# Pairing a minibinder with the sheet edge of a Rid family hydrolase

The edge of a β-sheet offers backbone hydrogen bonds, but water can satisfy those too. On this Rid family hydrolase, a binder must pair with such an edge while accommodating the hydrophobic side chains, glutamates and amide-rich helix around it.

The target sequence is: MSPSEDASPLTRRAASAPGEANTSAPAGSPERYSEYTTPPPGVTITEAQALNVLKQITANLKAQGLTLRDVISMRAYLANAPGSDTADFAGWNRAYRQYFANTDLSTGAPVKVPLGTAPPALAMYVNSARPSRVTLEIENLPVPGWLVEVEIVAAFR

The starting minibinder has 63 residues: MIRNDALPPPRLRDGDGEVRYIEIRVNAANPDDALVTIRYYDARGRLLAVAIADDGVVTIREV

This is the structural model for those sequences.
């Protein structure tokens, strides 16, 4: 059998200076907020910020001795991307599927999921959990430029 | 300033309830800059502790 034809692994960029976005990328661009040196085509600002949020949630769950499988509920709050009258729900959902709900319900097998407009590939975190989820559009978050806030509740067993 | 991906677990007093669930809230514009709040609850839903990381400053308050 031929090797997998899945997309090449993404190269993570070096951490930016504290408190700064990637200043080598244009202001208002998804590249400014991406943790990857070259994000796949079509990754949106909202999608990139959502991936940052979900990474932080994952790390904090691990520090508490939990995993993403322990999440029972989730609320996402989305502000409109610059120049848009609506929030980027699709970009949020692409990021969400990188961490949750990325297995087939009947077989349990991983499903390929999108990142931007790149061909679907294996999720960043294979996780069957489908927590109770609400996604809301809001006018603003407390800091200009922030487009995504996520609250989760997780339970210890 | 050192960016921390994770907040340390709180140390609870003797006699406090066991932590049964947590709420994690995150705002993150980029991989290195996040506001993270964690609230720790017992089985009855009582708040036991709050941990906050904001711009590299970590505050933990036991309730």
């Amino acid at each position: 059998m031929s090797p997998s034809e899945d997309a090449s692994p993404l190269t993570r960029r070096a951490a930016s200076a504290p408190g700064e976005a990637n200043t080598s990328a244009p202001a208002g661009s998804p590249e400014r907020y991406s943790e990857y040196t070259t994000p796949p085509p079509g990754v949106t600002i909202t999608e990139a910020q959502a991936l940052n949020v979900l990474k932080q949630i994952t790390a904090n769950l691990k520090a508490q001795g939990l995993t993403l499988r322990d999440v029972i509920s989730m609320r996402a709050y989305l502000a409109n991307a610059p120049g848009s009258d609506t929030a980027d729900f699709a970009g949020w959902n692409r990021a969400y599927r990188q961490y949750f709900a990325n297995t087939d319900l009947s077989t349990g097998a991983p499903v390929k999921v999108p990142l931007g407009t790149a061909p679907p590939a294996l999720a960043m975190y294979v996780n069957s959990a489908r927590p109770s989820r609400v996604t809301l559009e809001i006018e603003n978050l407390p800091v200009p430029g922030w487009l995504v806030e996520v609250e989760i509740v997780a339970a210890f067993r | 300033m050192i960016r921390n991906d994770a907040l340390p677990p709180p140390r609870l007093r003797d006699g406090d309830g066991e932590v049964r669930y947590i709420e994690i809230r995150v705002n993150a514009a980029n991989p290195d800059d996040a506001l993270v709040t964690i609230r720790y609850y017992d089985a009855r839903g009582r708040l036991l502790a709050v941990a906050i990381a904001d711009d590299g400053v970590v505050t933990i308050r036991e309730v």

All structures and binding effects here are computed, and none is measured in an experiment.

At the start, the binder's first strand runs along target Glu149 to Phe156. Binder Ile22, Ile24 and Val26 face the neighbouring helix, while the binder's N-terminal loop reaches target Asn60 and Gln64. Each variant carries replacements in the binder and is compared with the reference, the best design so far.

## What comes of serine in place of Asn30 and aspartate in place of Pro31?

Predicted binding is about the same, so the reference stays. Asp31 forms a salt bridge with target Lys55, and binder Asp33 gains a hydrogen bond to target Trp146. These gains may be offset by lost packing, including Asn30's against target Tyr33 and Pro31's against target Asn52.

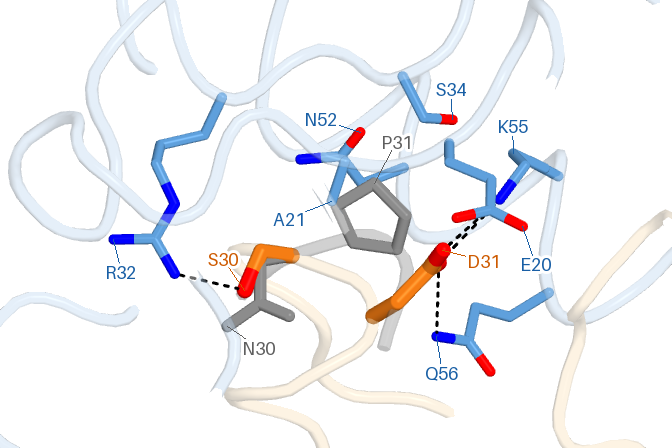
Aspartate in place of Pro31 and serine in place of Asn30 near target Asn52, Lys55 and Gln56, with old side chains gray, new ones orange and target residues blue. Only one of the repeated predictions is pictured each time, with dashes for its possible hydrogen bonds; only those that persist from model to model count as bonds in the text.

## What about proline in place of Asp5, lysine in place of Arg20, serine in place of Asn30 and threonine in place of Ile52?

This variant is expected to be a stronger binder and becomes the reference. Lys20 keeps the backbone pairing with target Phe156, Pro5 loses a hydrogen bond to target Asn60, Ser30 only grazes the target, and position 52 still makes no lasting contact. Binder Asp33 again engages target Trp146, but that also happened without benefit in the previous variant, so the contacts leave the improvement unexplained.

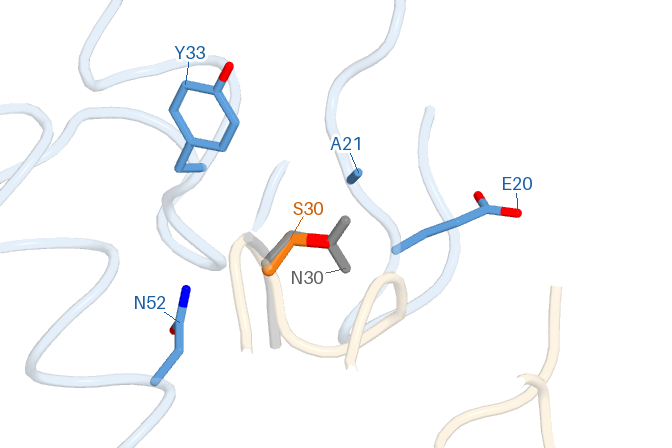
Serine in place of Asn30, near target Ala21, Tyr33 and Asn52.

## How do arginine in place of Leu7, lysine in place of Glu23, valine in place of Ile24 and methionine in place of Ala28 fare?

Together they are predicted to weaken binding and are dropped. Lys23 removes a negative charge beside target Glu151, which should help. However, Arg7 loses the backbone hydrogen bonds to target Asn60 and Gln64, and the shorter Val24 no longer reaches target Asn60 or Leu61. A looser hold on the helix may outweigh the better charge match.

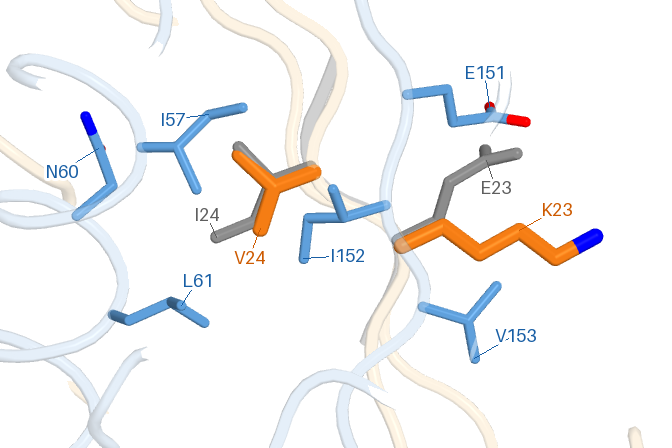
Valine in place of Ile24 and lysine in place of Glu23, near target Leu61, Glu151 and Ile152.

## What happens with alanine in place of Ile24 and threonine in place of Ile38?

A weaker binder is expected, and the reference stands. Ala24 still pairs with target Ile152 but gives up the packing against target Asn60 and Leu61. Thr38 trades packing for a hydrogen bond to that same asparagine. Both replacements remove nonpolar surface beside the helix, and the new bond probably cannot repay the loss.

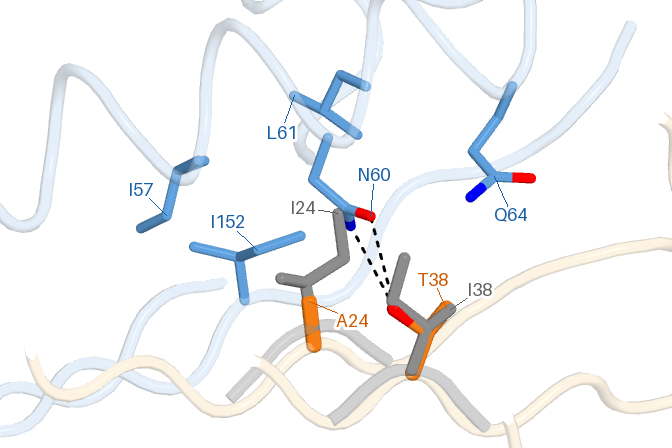
Alanine in place of Ile24 and threonine in place of Ile38, near target Asn60, Leu61 and Ile152.

## What follows from tyrosine in place of Arg3, leucine in place of Pro9, methionine in place of Val19 and aspartate in place of Ala28?

This set is predicted to weaken binding greatly and is discarded. Ala28 rests against target Asn52 and Val53, whereas Asp28 only skims a largely nonpolar patch, where shedding water from a carboxylate is probably costly. The binder's N-terminal loop also rearranges, gaining helix contacts through Pro8 and Leu9 but losing Leu7's hydrogen bonds.

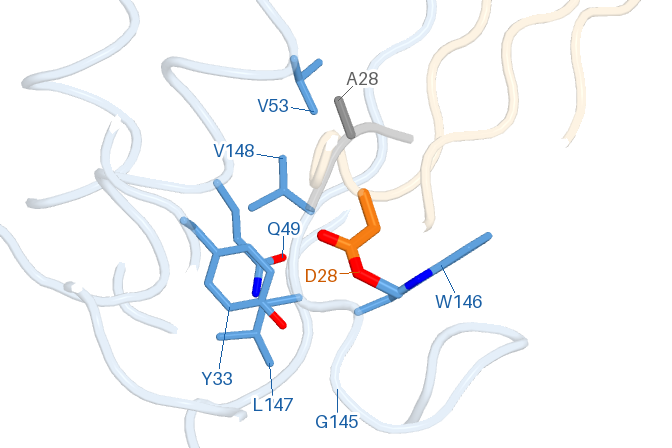
Aspartate in place of Ala28, near target Val53, Trp146 and Val148.

## What does aspartate do in place of both Lys20 and Pro31?

The pair is predicted to strengthen binding and is carried forward. Asp31 exchanges proline's packing for a salt bridge with target Lys55, while Asp20 keeps the backbone bond to target Phe156. The bridge is a plausible contributor, but it formed earlier without a net gain, so the charge reversal at position 20 may also matter.

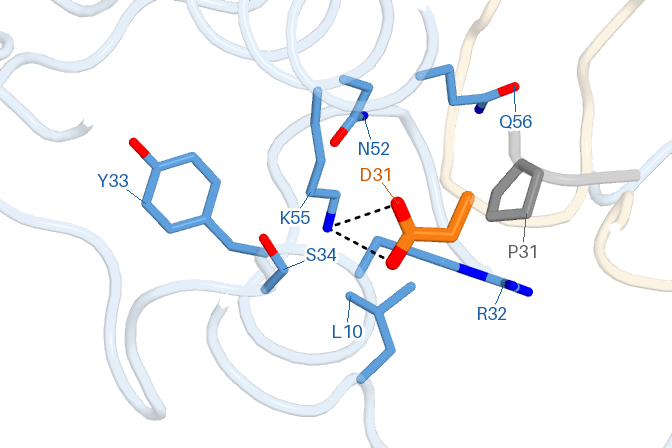
Aspartate in place of Pro31, near target Asn52, Lys55 and Gln56.

## How does the design respond to lysine in place of Arg25 and isoleucine in place of Ala29?

It is expected to be a weaker binder, so neither is kept. Arg25 forms salt bridges with target Glu149 and Glu151. Lysine touches both but bridges neither, perhaps because its amine cannot span them as arginine's broad guanidinium does. Ile29 gains packing against target Trp146, while binder Asp33 loses its hydrogen bond there.

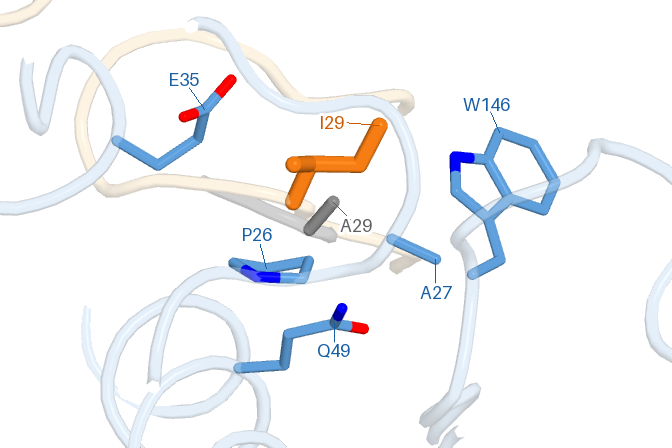
Isoleucine in place of Ala29, near target Gln49 and Trp146.

## What about aspartate in place of Glu23, proline in place of Val26, glutamate in place of Asp32 and threonine in place of Tyr40?

The prediction is a far weaker binder, which is set aside. It cannot be placed reliably on the target, so only the old contacts offer clues. Val26 pairs with the backbone of target Val150, and proline, lacking an amide hydrogen, probably disrupts that strand pairing. Threonine may also be too short to reproduce Tyr40's hydrogen bond to target Gln64.

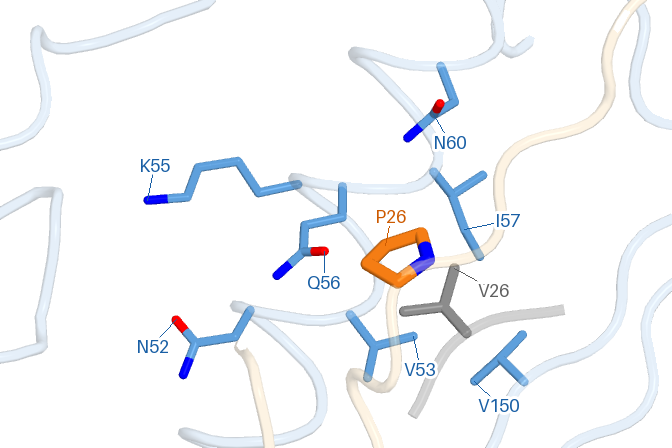
Proline in place of Val26, overlaid on the reference near target Val53, Ile57 and Val150.

## What comes of methionine in place of Ala6 and tyrosine in place of Val26?

Binding is predicted to weaken sharply, and the reference remains. No dependable binding arrangement emerges. In the reference, Val26 fits against target Val53 and Ile57, and Ala6 lies against target Ala59 and Asn60. Either larger side chain could crowd the helix.

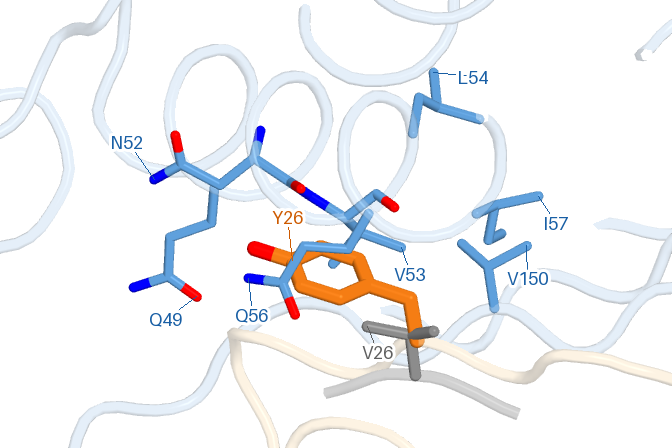
Tyrosine in place of Val26, overlaid on the reference near target Val53, Gln56 and Ile57.

## How do methionine in place of Ile24 and arginine in place of Val26 fare?

This variant is expected to be a much weaker binder and is not retained. It docks differently, with Met24 pairing with target Thr135 and Glu137, and Arg26 forming a salt bridge with target Glu139. Arginine probably cannot occupy valine's hydrophobic seat, and the new contacts come at the expense of the original strand pairing.

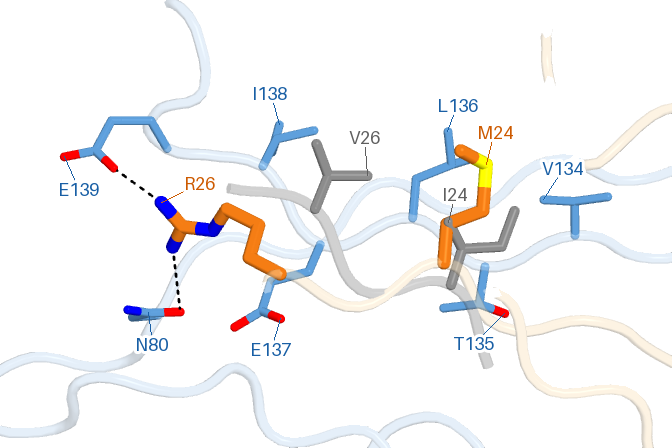
Methionine in place of Ile24 and arginine in place of Val26, with the reference overlaid, near target Thr135, Glu137 and Glu139.

## What happens with lysine in place of Tyr21, aspartate in place of Asn27, threonine in place of Ala28 and serine in place of Asp33?

These replacements are predicted to weaken binding and are left behind. Asn27's hydrogen bond to target Glu149 gives way to two neighbouring negative charges, and Thr28 loses alanine's close fit against target Asn52 and Val53. Those seem the likelier costs, since Lys21 preserves tyrosine's packing partners and Ser33 still bonds to target Trp146.

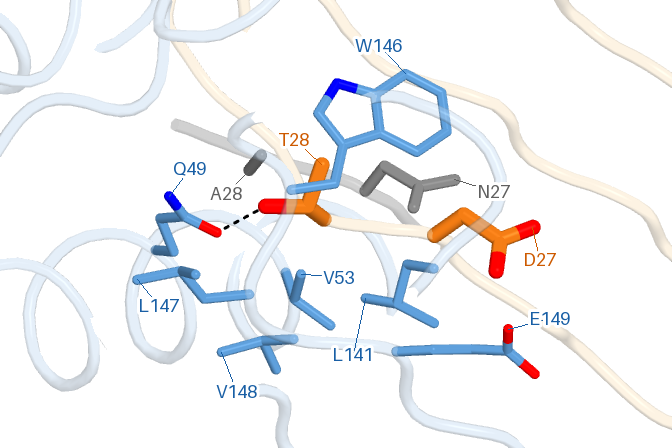
Aspartate in place of Asn27 and threonine in place of Ala28, near target Val53, Trp146 and Glu149.

## What follows from histidine in place of Asp20 and arginine in place of Tyr21?

Weaker binding is predicted, leaving the reference unchanged. His20 maintains the backbone bond to target Phe156. Tyr21 lies across target Val153 and Ala155, which Arg21 only brushes, so reduced cover of this nonpolar surface may contribute.

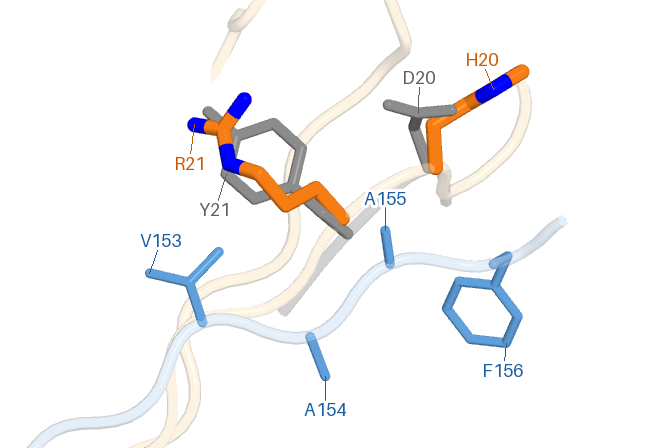
Arginine in place of Tyr21 and histidine in place of Asp20, near target Val153 to Phe156.

## What about valine in place of Asp20 and isoleucine in place of Asp33?

The result is expected to be a far weaker binder and is dropped. Ile33 touches target Trp146 but cannot make aspartate's side-chain hydrogen bond, and the binder shifts on the target. Val20 retains its backbone pairing. The lost bond may contribute, although the contacts do not fully explain so large a decline.

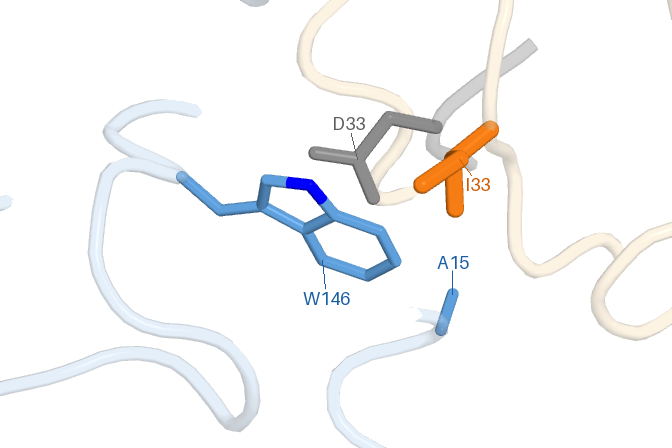
Isoleucine in place of Asp33, near target Ala15 and Trp146.

## How does the design respond to isoleucine in place of Leu7 and arginine in place of Asp54?

Binding is predicted to strengthen, and both replacements enter the reference. Ile7 preserves the backbone hydrogen bonds to target Asn60 and Gln64. Whereas Asp54 made no lasting contact, the longer Arg54 reaches from the binder's third strand to target Trp146. Arginine often packs well against aromatic rings, which could explain the gain, though neither replacement is tested alone.

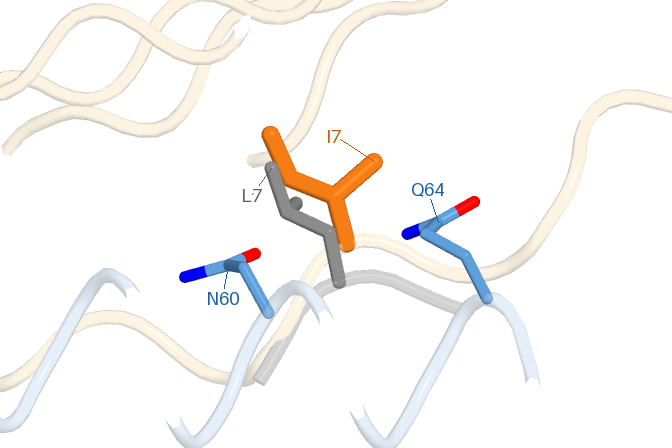
Isoleucine in place of Leu7, near target Asn60 and Gln64.

## What comes of tyrosine in place of Pro9, glycine in place of Tyr21, valine in place of Glu23 and glutamate in place of Val36?

The combination is predicted to weaken binding severely and is rejected. With no reliable placement of the binder, any explanation is tentative. Glycine removes Tyr21's packing against target Val153 and Ala155 and may loosen the strand, while Glu36 puts a charge at a formerly nonpolar position near the target helix.

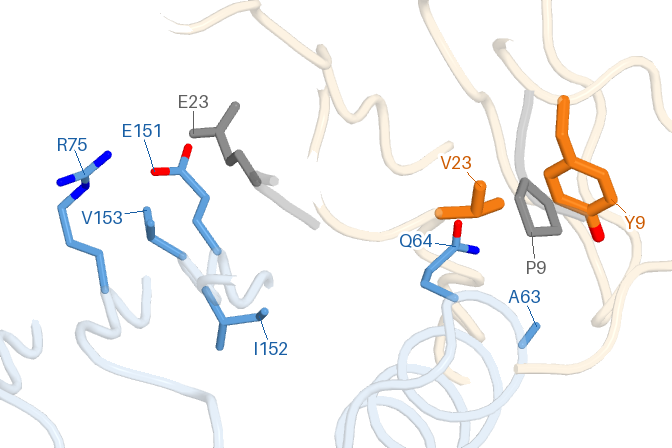
Tyrosine in place of Pro9 and valine in place of Glu23, overlaid on the reference near target Ala63, Glu151 and Val153.

## How do arginine in place of Pro8, isoleucine in place of Val26, tyrosine in place of Asp31 and isoleucine in place of Leu35 fare?

They are expected to give a weaker binder, so the reference holds. Ile26 keeps its backbone pairing and touches more of the target, and Arg8 reaches target Ala63. But Tyr31 forfeits the salt bridge to target Lys55. Although Ile35 still meets target Trp146, that ring loses its hydrogen bond with binder Asp33 and its packing with binder Arg54. The added packing apparently does not compensate.

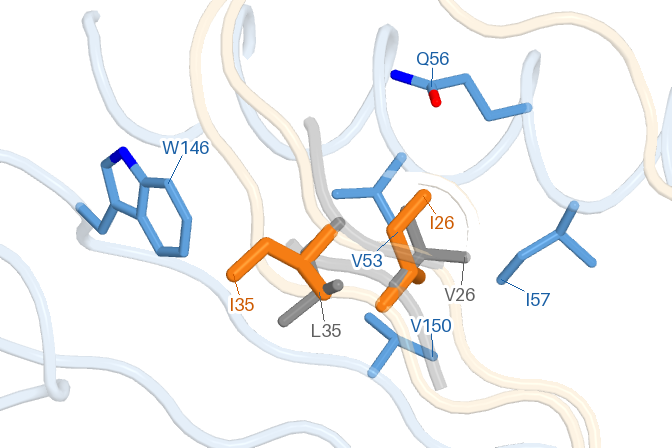
Isoleucine in place of both Val26 and Leu35, near target Val53, Ile57 and Trp146.

## What happens with proline in place of Ala6, serine in place of Ala28, glutamate in place of Asp33 and tyrosine in place of Arg54?

Much weaker binding is predicted, and none is adopted. The variant has no trustworthy docked structure. In the reference, Ala6 and Ala28 sit against the target helix, while Asp33 and Arg54 engage target Trp146. Disturbing both regions may be too much, but no single replacement can be blamed.

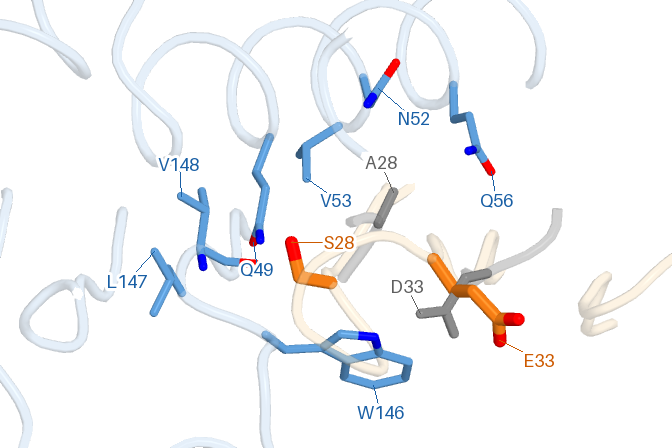
Serine in place of Ala28 and glutamate in place of Asp33, overlaid on the reference near target Asn52, Val53 and Trp146.

## What does phenylalanine do in place of both Pro9 and Leu35?

It is predicted to leave binding essentially unchanged, and the reference is kept. Phe9 trades proline's contact with target Ala63 for target Gln64 and Phe156, while Phe35 meets target Trp146 as leucine did. Both positions seem to have room for a ring, without a clear benefit.

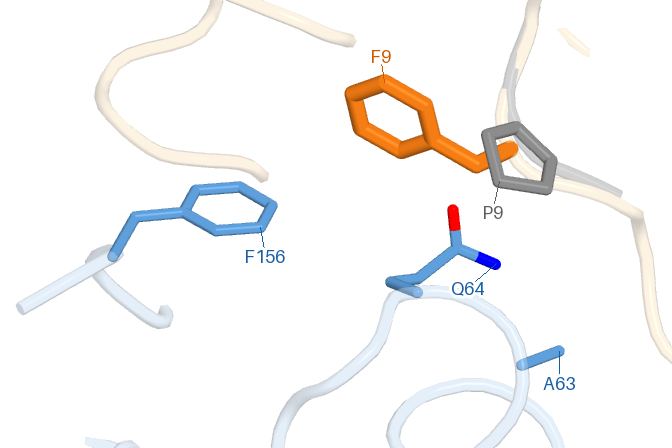
Phenylalanine in place of Pro9, near target Ala63, Gln64 and Phe156.

## What does this target want from a binder?

The best design overall is: MIRNPAIPPPRLRDGDGEVDYIEIRVNAASDDDALVTIRYYDARGRLLAVATARDGVVTIREV

It carries Pro5, Ile7, Asp20, Ser30, Asp31, Thr52 and Arg54. It is expected to be a far stronger binder than the starting design, and its interface is modelled with confidence.

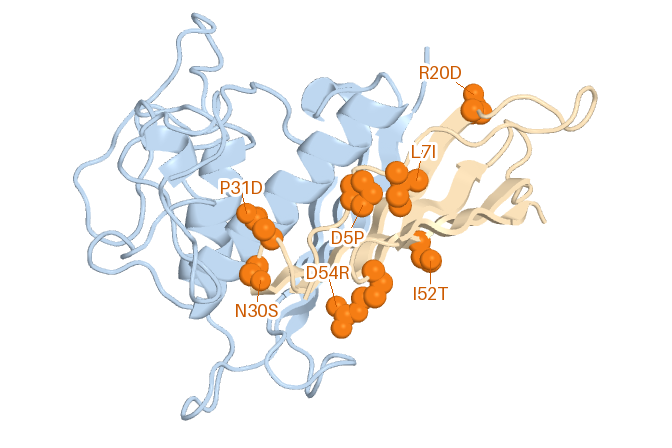
The whole final complex, with the target pale blue, the binder pale orange and side chains that differ from the start as orange spheres.

The predictions favor an intact edge strand, with binder positions 20, 22, 24 and 26 pairing with the backbone of target Phe156, Ala154, Ile152 and Val150. Branched hydrophobic side chains suit the face toward the helix, as in binder Ile22, Ile24 and Val26, followed by a small Ala28. On the other face, binder Tyr21 covers nonpolar surface, while Arg25 and Asn27 complement the target's glutamates.

Around that strand, the favored design offers Asp31 to target Lys55, and a hydrogen-bonding Asp33 plus Leu35 and Arg54 to target Trp146. The backbone of binder Ile7 bonds to target Asn60 and Gln64, with binder Tyr40 also holding the latter.

Because replacements came in groups, these preferences are inferences. The predictions argue against shrinking binder position 24, putting proline, a large ring or a charge at 26, enlarging 28, placing an acid at 27, or removing the hydrogen-bonding group at 33.